# A helical minibinder on the sheet of ribosomal protein uL18

The surface covered by the binder on bacterial large ribosomal subunit protein uL18 comprised the face of a β-sheet, the loops around it and part of a helix near the N-terminus. The binder was an 80-residue protein of three helices. Nothing was measured in the laboratory: all structures and effects on binding were computed.

Target sequence: MVSKVDSNKARAKRHKRVRNKISGTASTPRLCVYRSLSNIYAQIIDDTKGVTLASASTLDKDIDGYGGNKDAAKKVGLAIAKAAQEKGIESVVFDRGGYLYHGRVKEVAEGAREGGLKF

Starting binder sequence: MRERIDRLFERAMRLYVEAYRRGLASREIVRRLLRIARMKQEFDMNAEEGIEEEFEEENEELVRLMREFIEELERVLRAQ

Co-folded model of the target and the binder:
């Protein structure tokens, strides 16, 4: 248990961080992005059913090279858009998960738009 | 702590993607993934601000949940 002062400060900072309550549906599912040091992951989720409709990541063998750079992130964006098309998904709501819109997160979104996904 | 959590998250995601590809990502498995992913995103934001050490209980819960999720995914994948 943290000290009383530290706990209050940590809670205040956690609460100040605005988290969008973004939820997807079957017709407009949620495109979300997760990160690790070596990889980036994109998933399209129907929150009403609790299922993953499409998935792409730098773990895919079709996405070459380093998983921690912007080129790989853009390829993930293109791949998730292709996977969405195969499932008949045209429009999504983008959930950056609290991450700032830049770097690898931005590149996934831009690749997905270039691949034809609307958001 | 950052490296530990990041390695666990990478392993969990690797197993989850495989489970998803095999059609084994049940509603419960997806629910667990989404909870863990949200907690990992919060950890990443805290770490970028240099305050992750102030969330010791949350960090240890994330570790525990990721380990349990990994074990469940390994069980699910092994059963097939």

At each step, a script mutated the parent, meaning the best design up to that point, and the variant was compared with it. Residues belong to the binder unless identified as the target's.

## Helix 1 at the edge of the sheet

Step 1 introduced R14H in helix 1, where the arginine had rested against target L59. Predicted affinity was essentially maintained, and the parent stayed. The histidine only grazed that leucine, which suggested that the original contact contributed little.

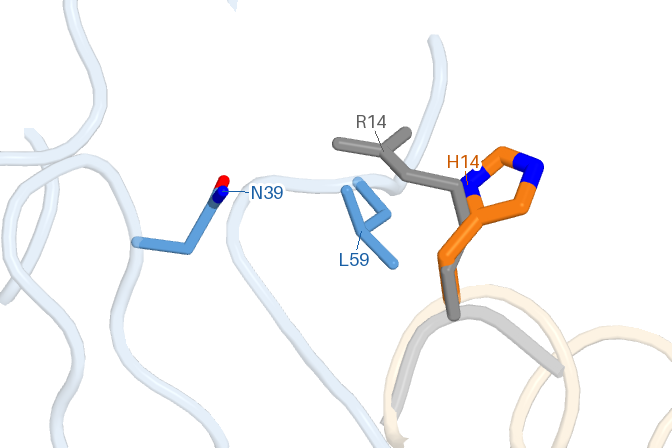
R14H beside target N39 and L59, with the old side chain in gray, the new one in orange and target residues in blue. In every panel, a dashed line is a polar contact in that particular model; the discussion ignores those that don't recur across predictions.

Step 2 made E10V, one turn earlier. The glutamate had lain against target S36, hydrogen bonding to it and to the backbone of target S38. Relative to the parent, modelled binding was about equivalent, and the mutation was not kept. Valine gave up those bonds and merely brushed target S36, N39 and Y41, while binder E58 gained a salt bridge to target R11. Surface hydrogen bonds compete with water, so their loss may have cost little.

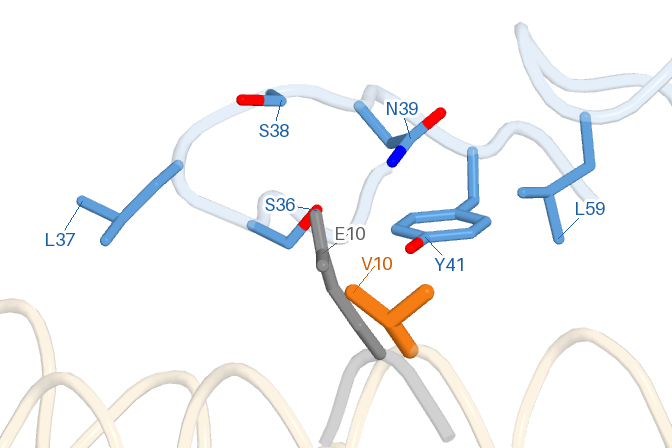
E10V among target S36, S38, N39 and Y41.

## The loops bordering the sheet

Step 3 placed M45I in helix 2, where methionine had touched target R17, G98 and Y99. The predicted grip tightened, and this variant became the parent. Isoleucine retained only the contact with target G98, so added contacts could not explain the gain. Glycine leaves the backbone accessible, and a compact side chain may have settled against it with less loss of freedom than a flexible methionine.

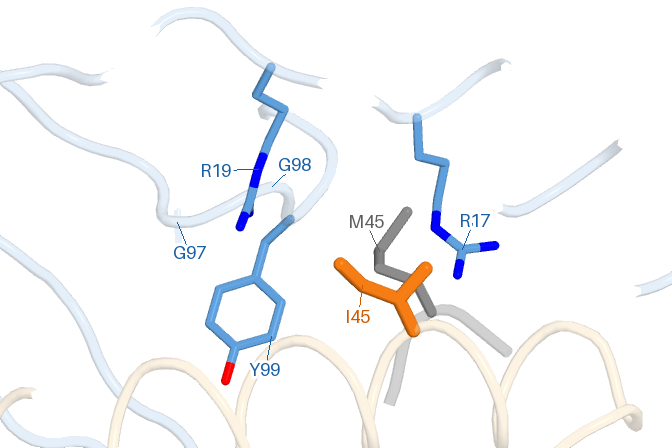
M45I with target R17, G98 and Y99.

Step 4 tested E48F, further along helix 2, where glutamate had formed a salt bridge with target R35. Computed affinity worsened, and E48 was retained. Phenylalanine found no lasting partner, and the bridge from binder E42 to target R19 also disappeared. New contacts elsewhere, with target L59, D60 and K13, apparently did not compensate for exchanging a charge pair for an unpartnered hydrophobic ring.

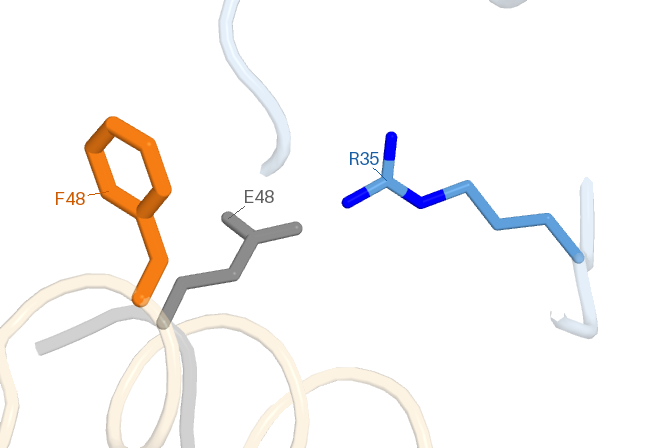
E48F beside target R35.

Step 5 returned to helix 1 with R14L, replacing the arginine that lay against target L59. Predicted binding was comparable to that of the parent, which remained in place. Leucine preserved the contact. With arginine, histidine and leucine all faring alike, position 14 seemed to need no particular charge.

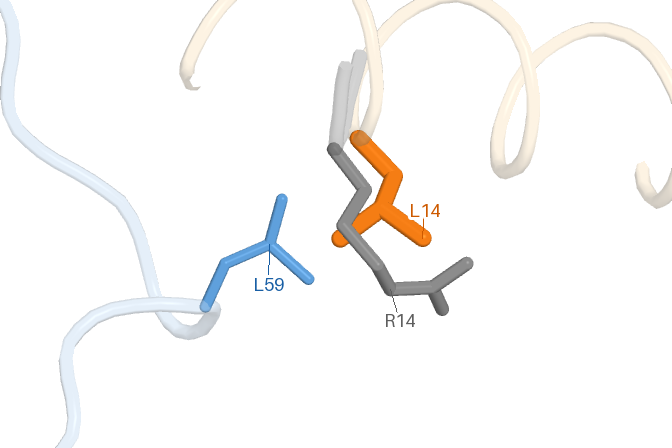
R14L beside target L59.

Step 6 made E10T at the glutamate that hydrogen bonded to target S36 and the S38 backbone. The modelled grip neither tightened nor loosened appreciably, and the parent stayed. Threonine kept the bond to target S36, although binder D6 lost its contact with that serine. Since valine had also been tolerated, this bond was probably dispensable.

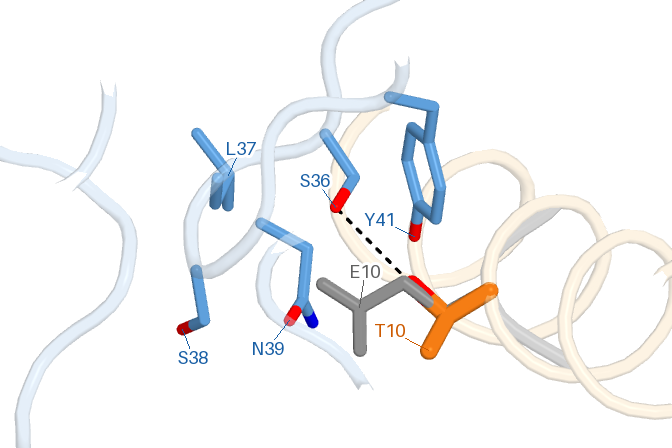
E10T near target S36, L37 and S38.

Step 7 introduced I45Y in helix 2, where isoleucine sat against target G98. Predicted affinity fell, so I45 was carried forward. Tyrosine left the glycine and leaned on target R17, while binder Q41 gained a contact with target Y34. Methionine and tyrosine had both reached that arginine and both ranked below isoleucine, suggesting that a compact fit at the glycine mattered more than reach.

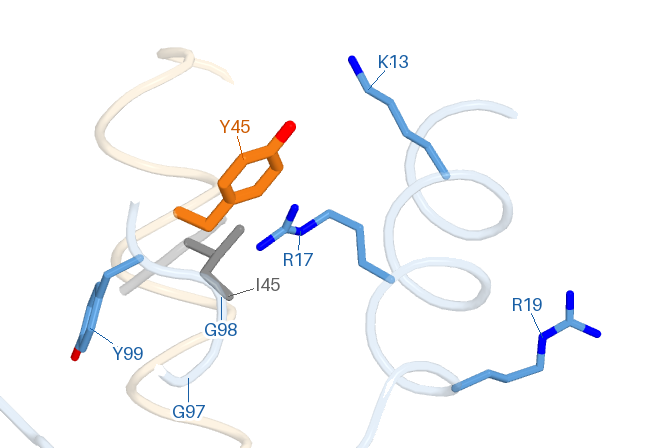
I45Y with target R17, G97, G98 and Y99.

## The central strands

Step 8 made M13W in helix 1, where methionine had lain across target Y34 and Y41. Binding was predicted to be stronger than the parent's, and the variant took its place. Tryptophan kept both tyrosines and extended to target Q43, S55 and S57. Nearby contacts shifted: binder R2 replaced D6 against target L37, E10 moved from target S36 to L59, and binder Y20 gained a hydrogen bond to the backbone of target A54. The broad, rigid indole probably covered the sheet more completely than a thin methionine could.

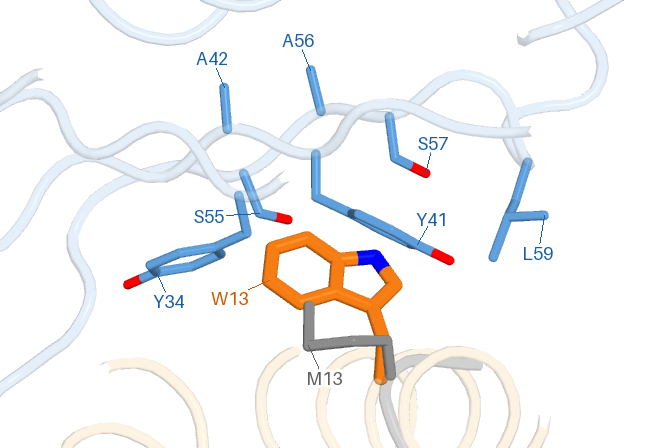
M13W with target Y34, Y41, S55 and S57.

Step 9 tested Q41R in helix 2. The glutamine had hydrogen bonded to the backbone of target V33 and nestled among target Y34, G97 and Y99. The computed grip loosened, and Q41 was retained. Arginine preserved these contacts and added a salt bridge and a backbone hydrogen bond with target D95. It also brought its positive charge close to target R30, as binder R38 moved away from that residue. Repulsion, or the cost of confining a large charged group, may have outweighed the new bonds.

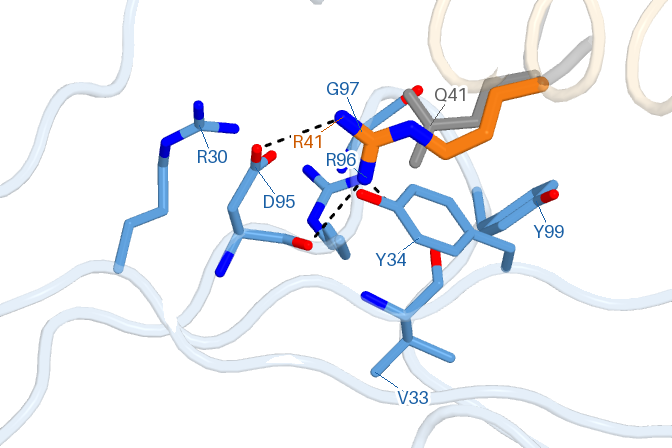
Q41R among target R30, V33, Y34, D95 and Y99.

## The basic flank and its surroundings

Step 10 reversed a charge in helix 2 with E49K, where glutamate had only skimmed target R17. Expected affinity held roughly level, and the parent was unchanged. Lysine made no persistent contact, but binder E42, F55 and E58 gained contacts with target K16, K9 and K13, respectively. The lysine was probably free to point into solvent, away from this basic surface.

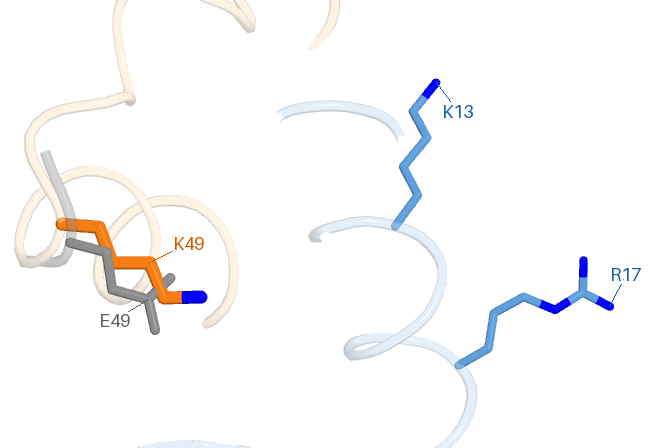
E49K near target K13 and R17.

Step 11 introduced E58L in helix 3, at a glutamate with no stable target partner. Against the parent, predicted binding was much the same, and the mutation was set aside. Leucine was equally unengaged, consistent with a position at the margin of the interface.

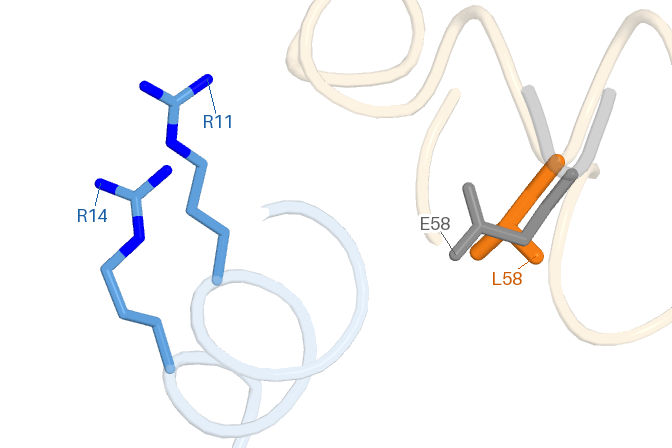
E58L with target R11 and R14.

Step 12 made F55Q in the loop after helix 2, where the ring had rested on target R11 and R14. The modelled grip was about as firm as before, and the parent stayed. Glutamine held no lasting contact, while binder E42 formed a salt bridge with target R19. Either the ring had contributed little or the bridge offset its loss.

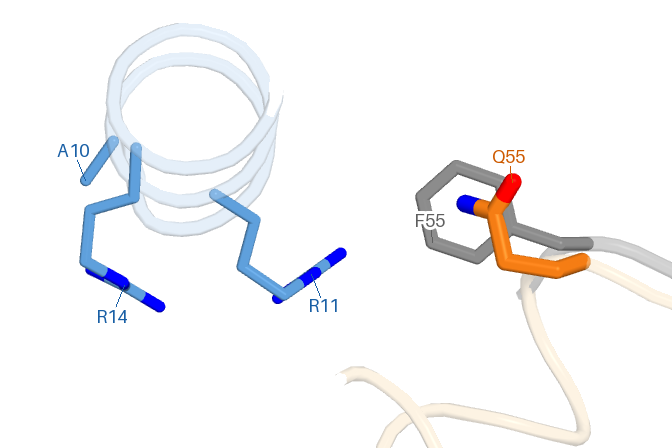
F55Q near target A10, R11 and R14.

Step 13 combined R27K, L34F and E49L along helix 2. R27 had hydrogen bonded to the backbone of target K49, L34 had touched target I45, and E49 had grazed target R17. Predicted affinity worsened, and none of the mutations was kept. K27 lost its hold, while F34 spread from target I45 onto G50 and V51, and binder V30 lost contact with that glycine. L49 met target N8 and A12, with a backbone hydrogen bond to the asparagine, and further contacts arose at binder E42 and I51. The lost arginine bond or crowding by the ring might have been responsible, but no mutation was isolated.

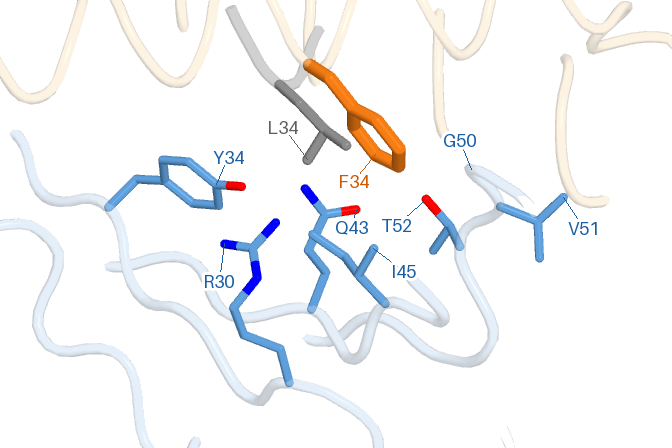
L34F with target I45, G50 and V51.

Step 14 tested E48D in helix 2, shortening the side chain paired with target R35. Computed binding was stronger than the parent's, and the variant became the new parent. Aspartate made the same salt bridge, so the contacts alone did not explain the difference. Together with the phenylalanine result, it suggested that an acid was favored here and that the shorter one held its charge in place more easily.

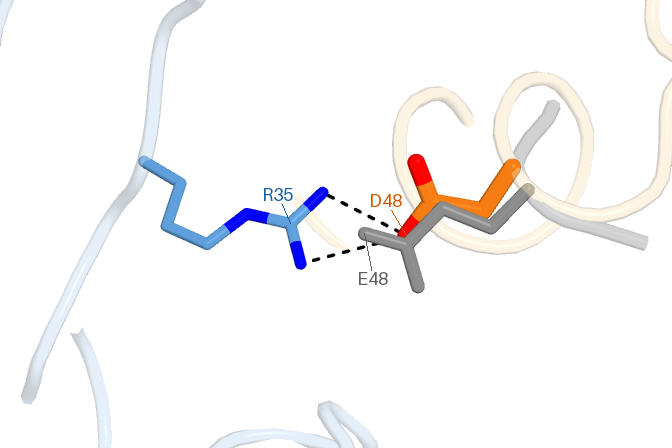
E48D beside target R35.

## The sheet face and the periphery

Step 15 introduced W13Q in helix 1. In this parent, tryptophan covered target Y34, Y41, A42, S55 and S57 and hydrogen bonded to the last of these. The predicted grip loosened greatly, and W13 was retained. Glutamine touched target Y41 and hydrogen bonded to target Q43 but left the rest of the patch. Binder Y20 gained contact with target S55, while Y16 no longer rested on target T52. Like the methionine comparison, this pointed to broad aromatic coverage as the useful property at position 13.

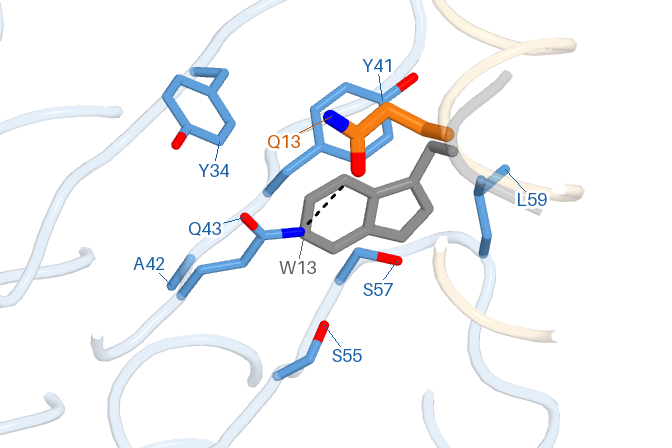
W13Q among target Y34, Y41, Q43 and S57.

Step 16 made E53G in the loop after helix 2, where glutamate had no regular contact with the target. Modelled affinity was largely maintained, and the parent stayed. Glycine likewise found no partner, and the loop apparently tolerated the added flexibility.

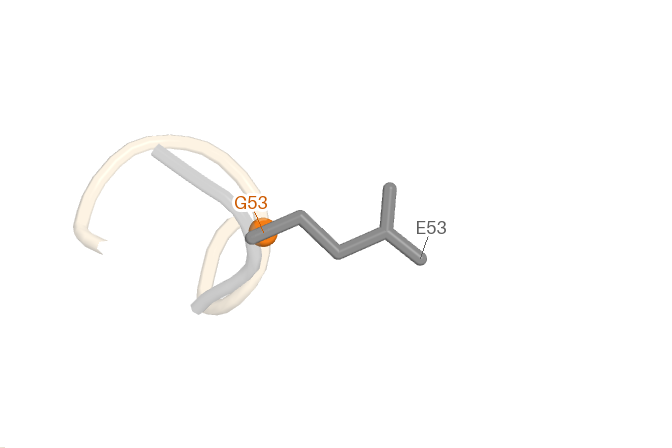
E53G, with no target residue near enough to be drawn.

Step 17 tested Y16M in helix 1, where tyrosine both lay against target T52 and hydrogen bonded to it. Predicted binding was weaker than the parent's, so Y16 remained. Methionine did not engage the target steadily, and binder Y20 lost its bond to the backbone of target A54, although R27 came to rest on target K49. A rigid ring bearing a hydroxyl probably suited the threonine, which offers both a methyl group and a polar partner.

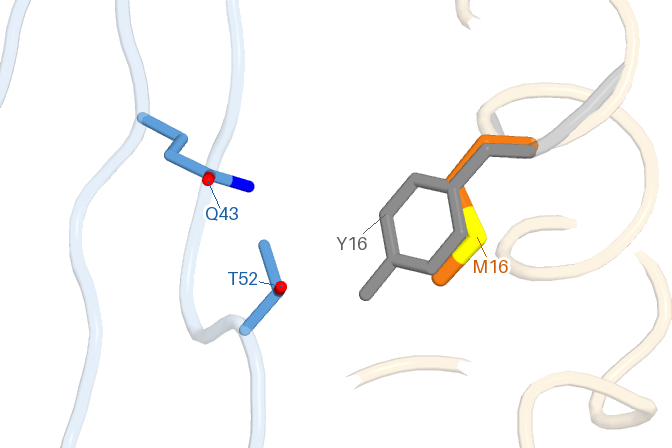
Y16M near target Q43 and T52.

Step 18 combined Y20L in helix 1, A37G in helix 2 and E58I in helix 3. Y20 had touched target T52 and hydrogen bonded to the backbone of target L53 and A54. A37 had sat against target Y34, and E58 had brushed target R11. The computed grip tightened, and all three mutations passed into the parent. L20 kept the threonine contact without the hydrogen bonds, G37 only grazed target Y34, and I58 had no stable partner, while binder I51 gained contact with target A10. These changes, mostly losses, did not readily explain the result. Smaller residues at positions 20 and 37 may have let the helices settle differently, but no single mutation could be credited.

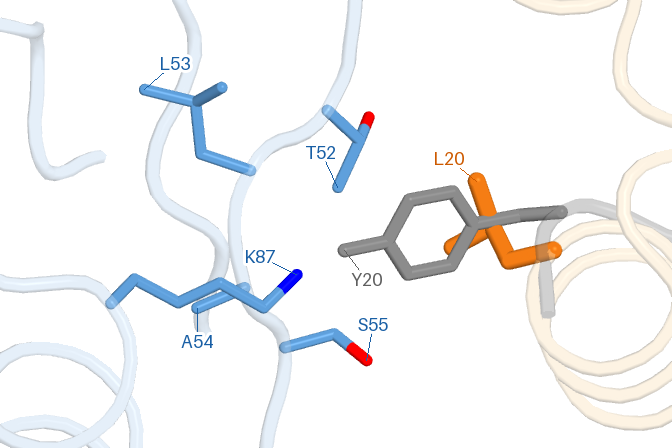
Y20L with target T52, L53 and A54.

Step 19 made L33Q in helix 2, where leucine had lightly touched target Q43. Predicted affinity stayed about level, and the mutation was not kept. Glutamine formed a hydrogen bond to target Q43, which perhaps only repaid the cost of removing water from both amides.

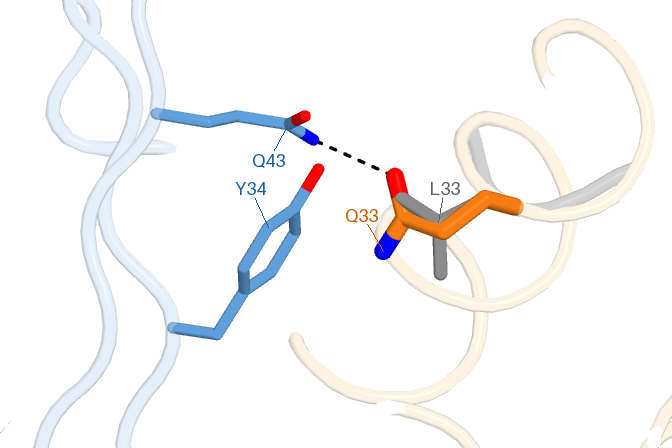
L33Q near target Y34 and Q43.

## The whole interface

The best design was the variant from step 18, which carried M13W, Y20L, A37G, M45I, E48D and E58I. It ranked far above the starting binder in predicted binding, and its interface was modelled with confidence.

Final binder sequence: MRERIDRLFERAWRLYVEALRRGLASREIVRRLLRIGRMKQEFDINADEGIEEEFEEINEELVRLMREFIEELERVLRAQ

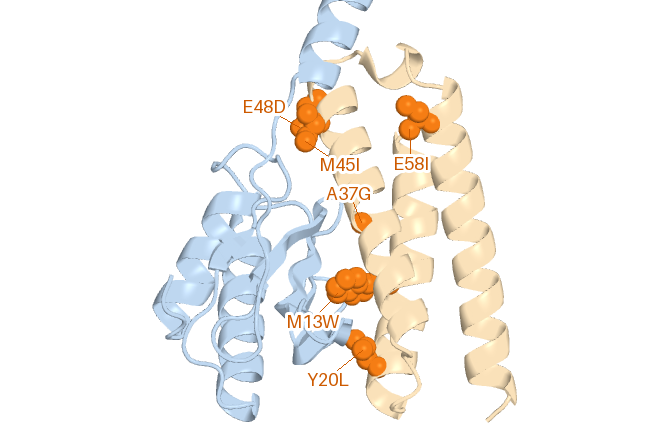
The final complex, with the target in pale blue, the binder in pale orange and side chains that differ from the start as orange spheres.

On helix 1, the predictions favored aromatic side chains facing the sheet: tryptophan at position 13 across target Y34, Y41 and the neighboring serines, and tyrosine at position 16 bonded to target T52. On helix 2, they favored neutral glutamine at position 41 against the backbone of target V33, compact isoleucine at position 45 over target G98, and a short acid at position 48 paired with target R35. L20, G37 and I58 were favored only as a group. Binder F9, V30, K40 and D44 also lined the interface, but their preferences went untested.

Positions 10, 14, 33, 49, 53, 55 and 58 accepted the single mutations tried with little predicted effect. The changes to avoid, according to the predictions, were a smaller polar residue at 13 above all, followed by methionine at 16, arginine at 41, an aromatic ring at 45 or 48, and the combination of R27K, L34F and E49L.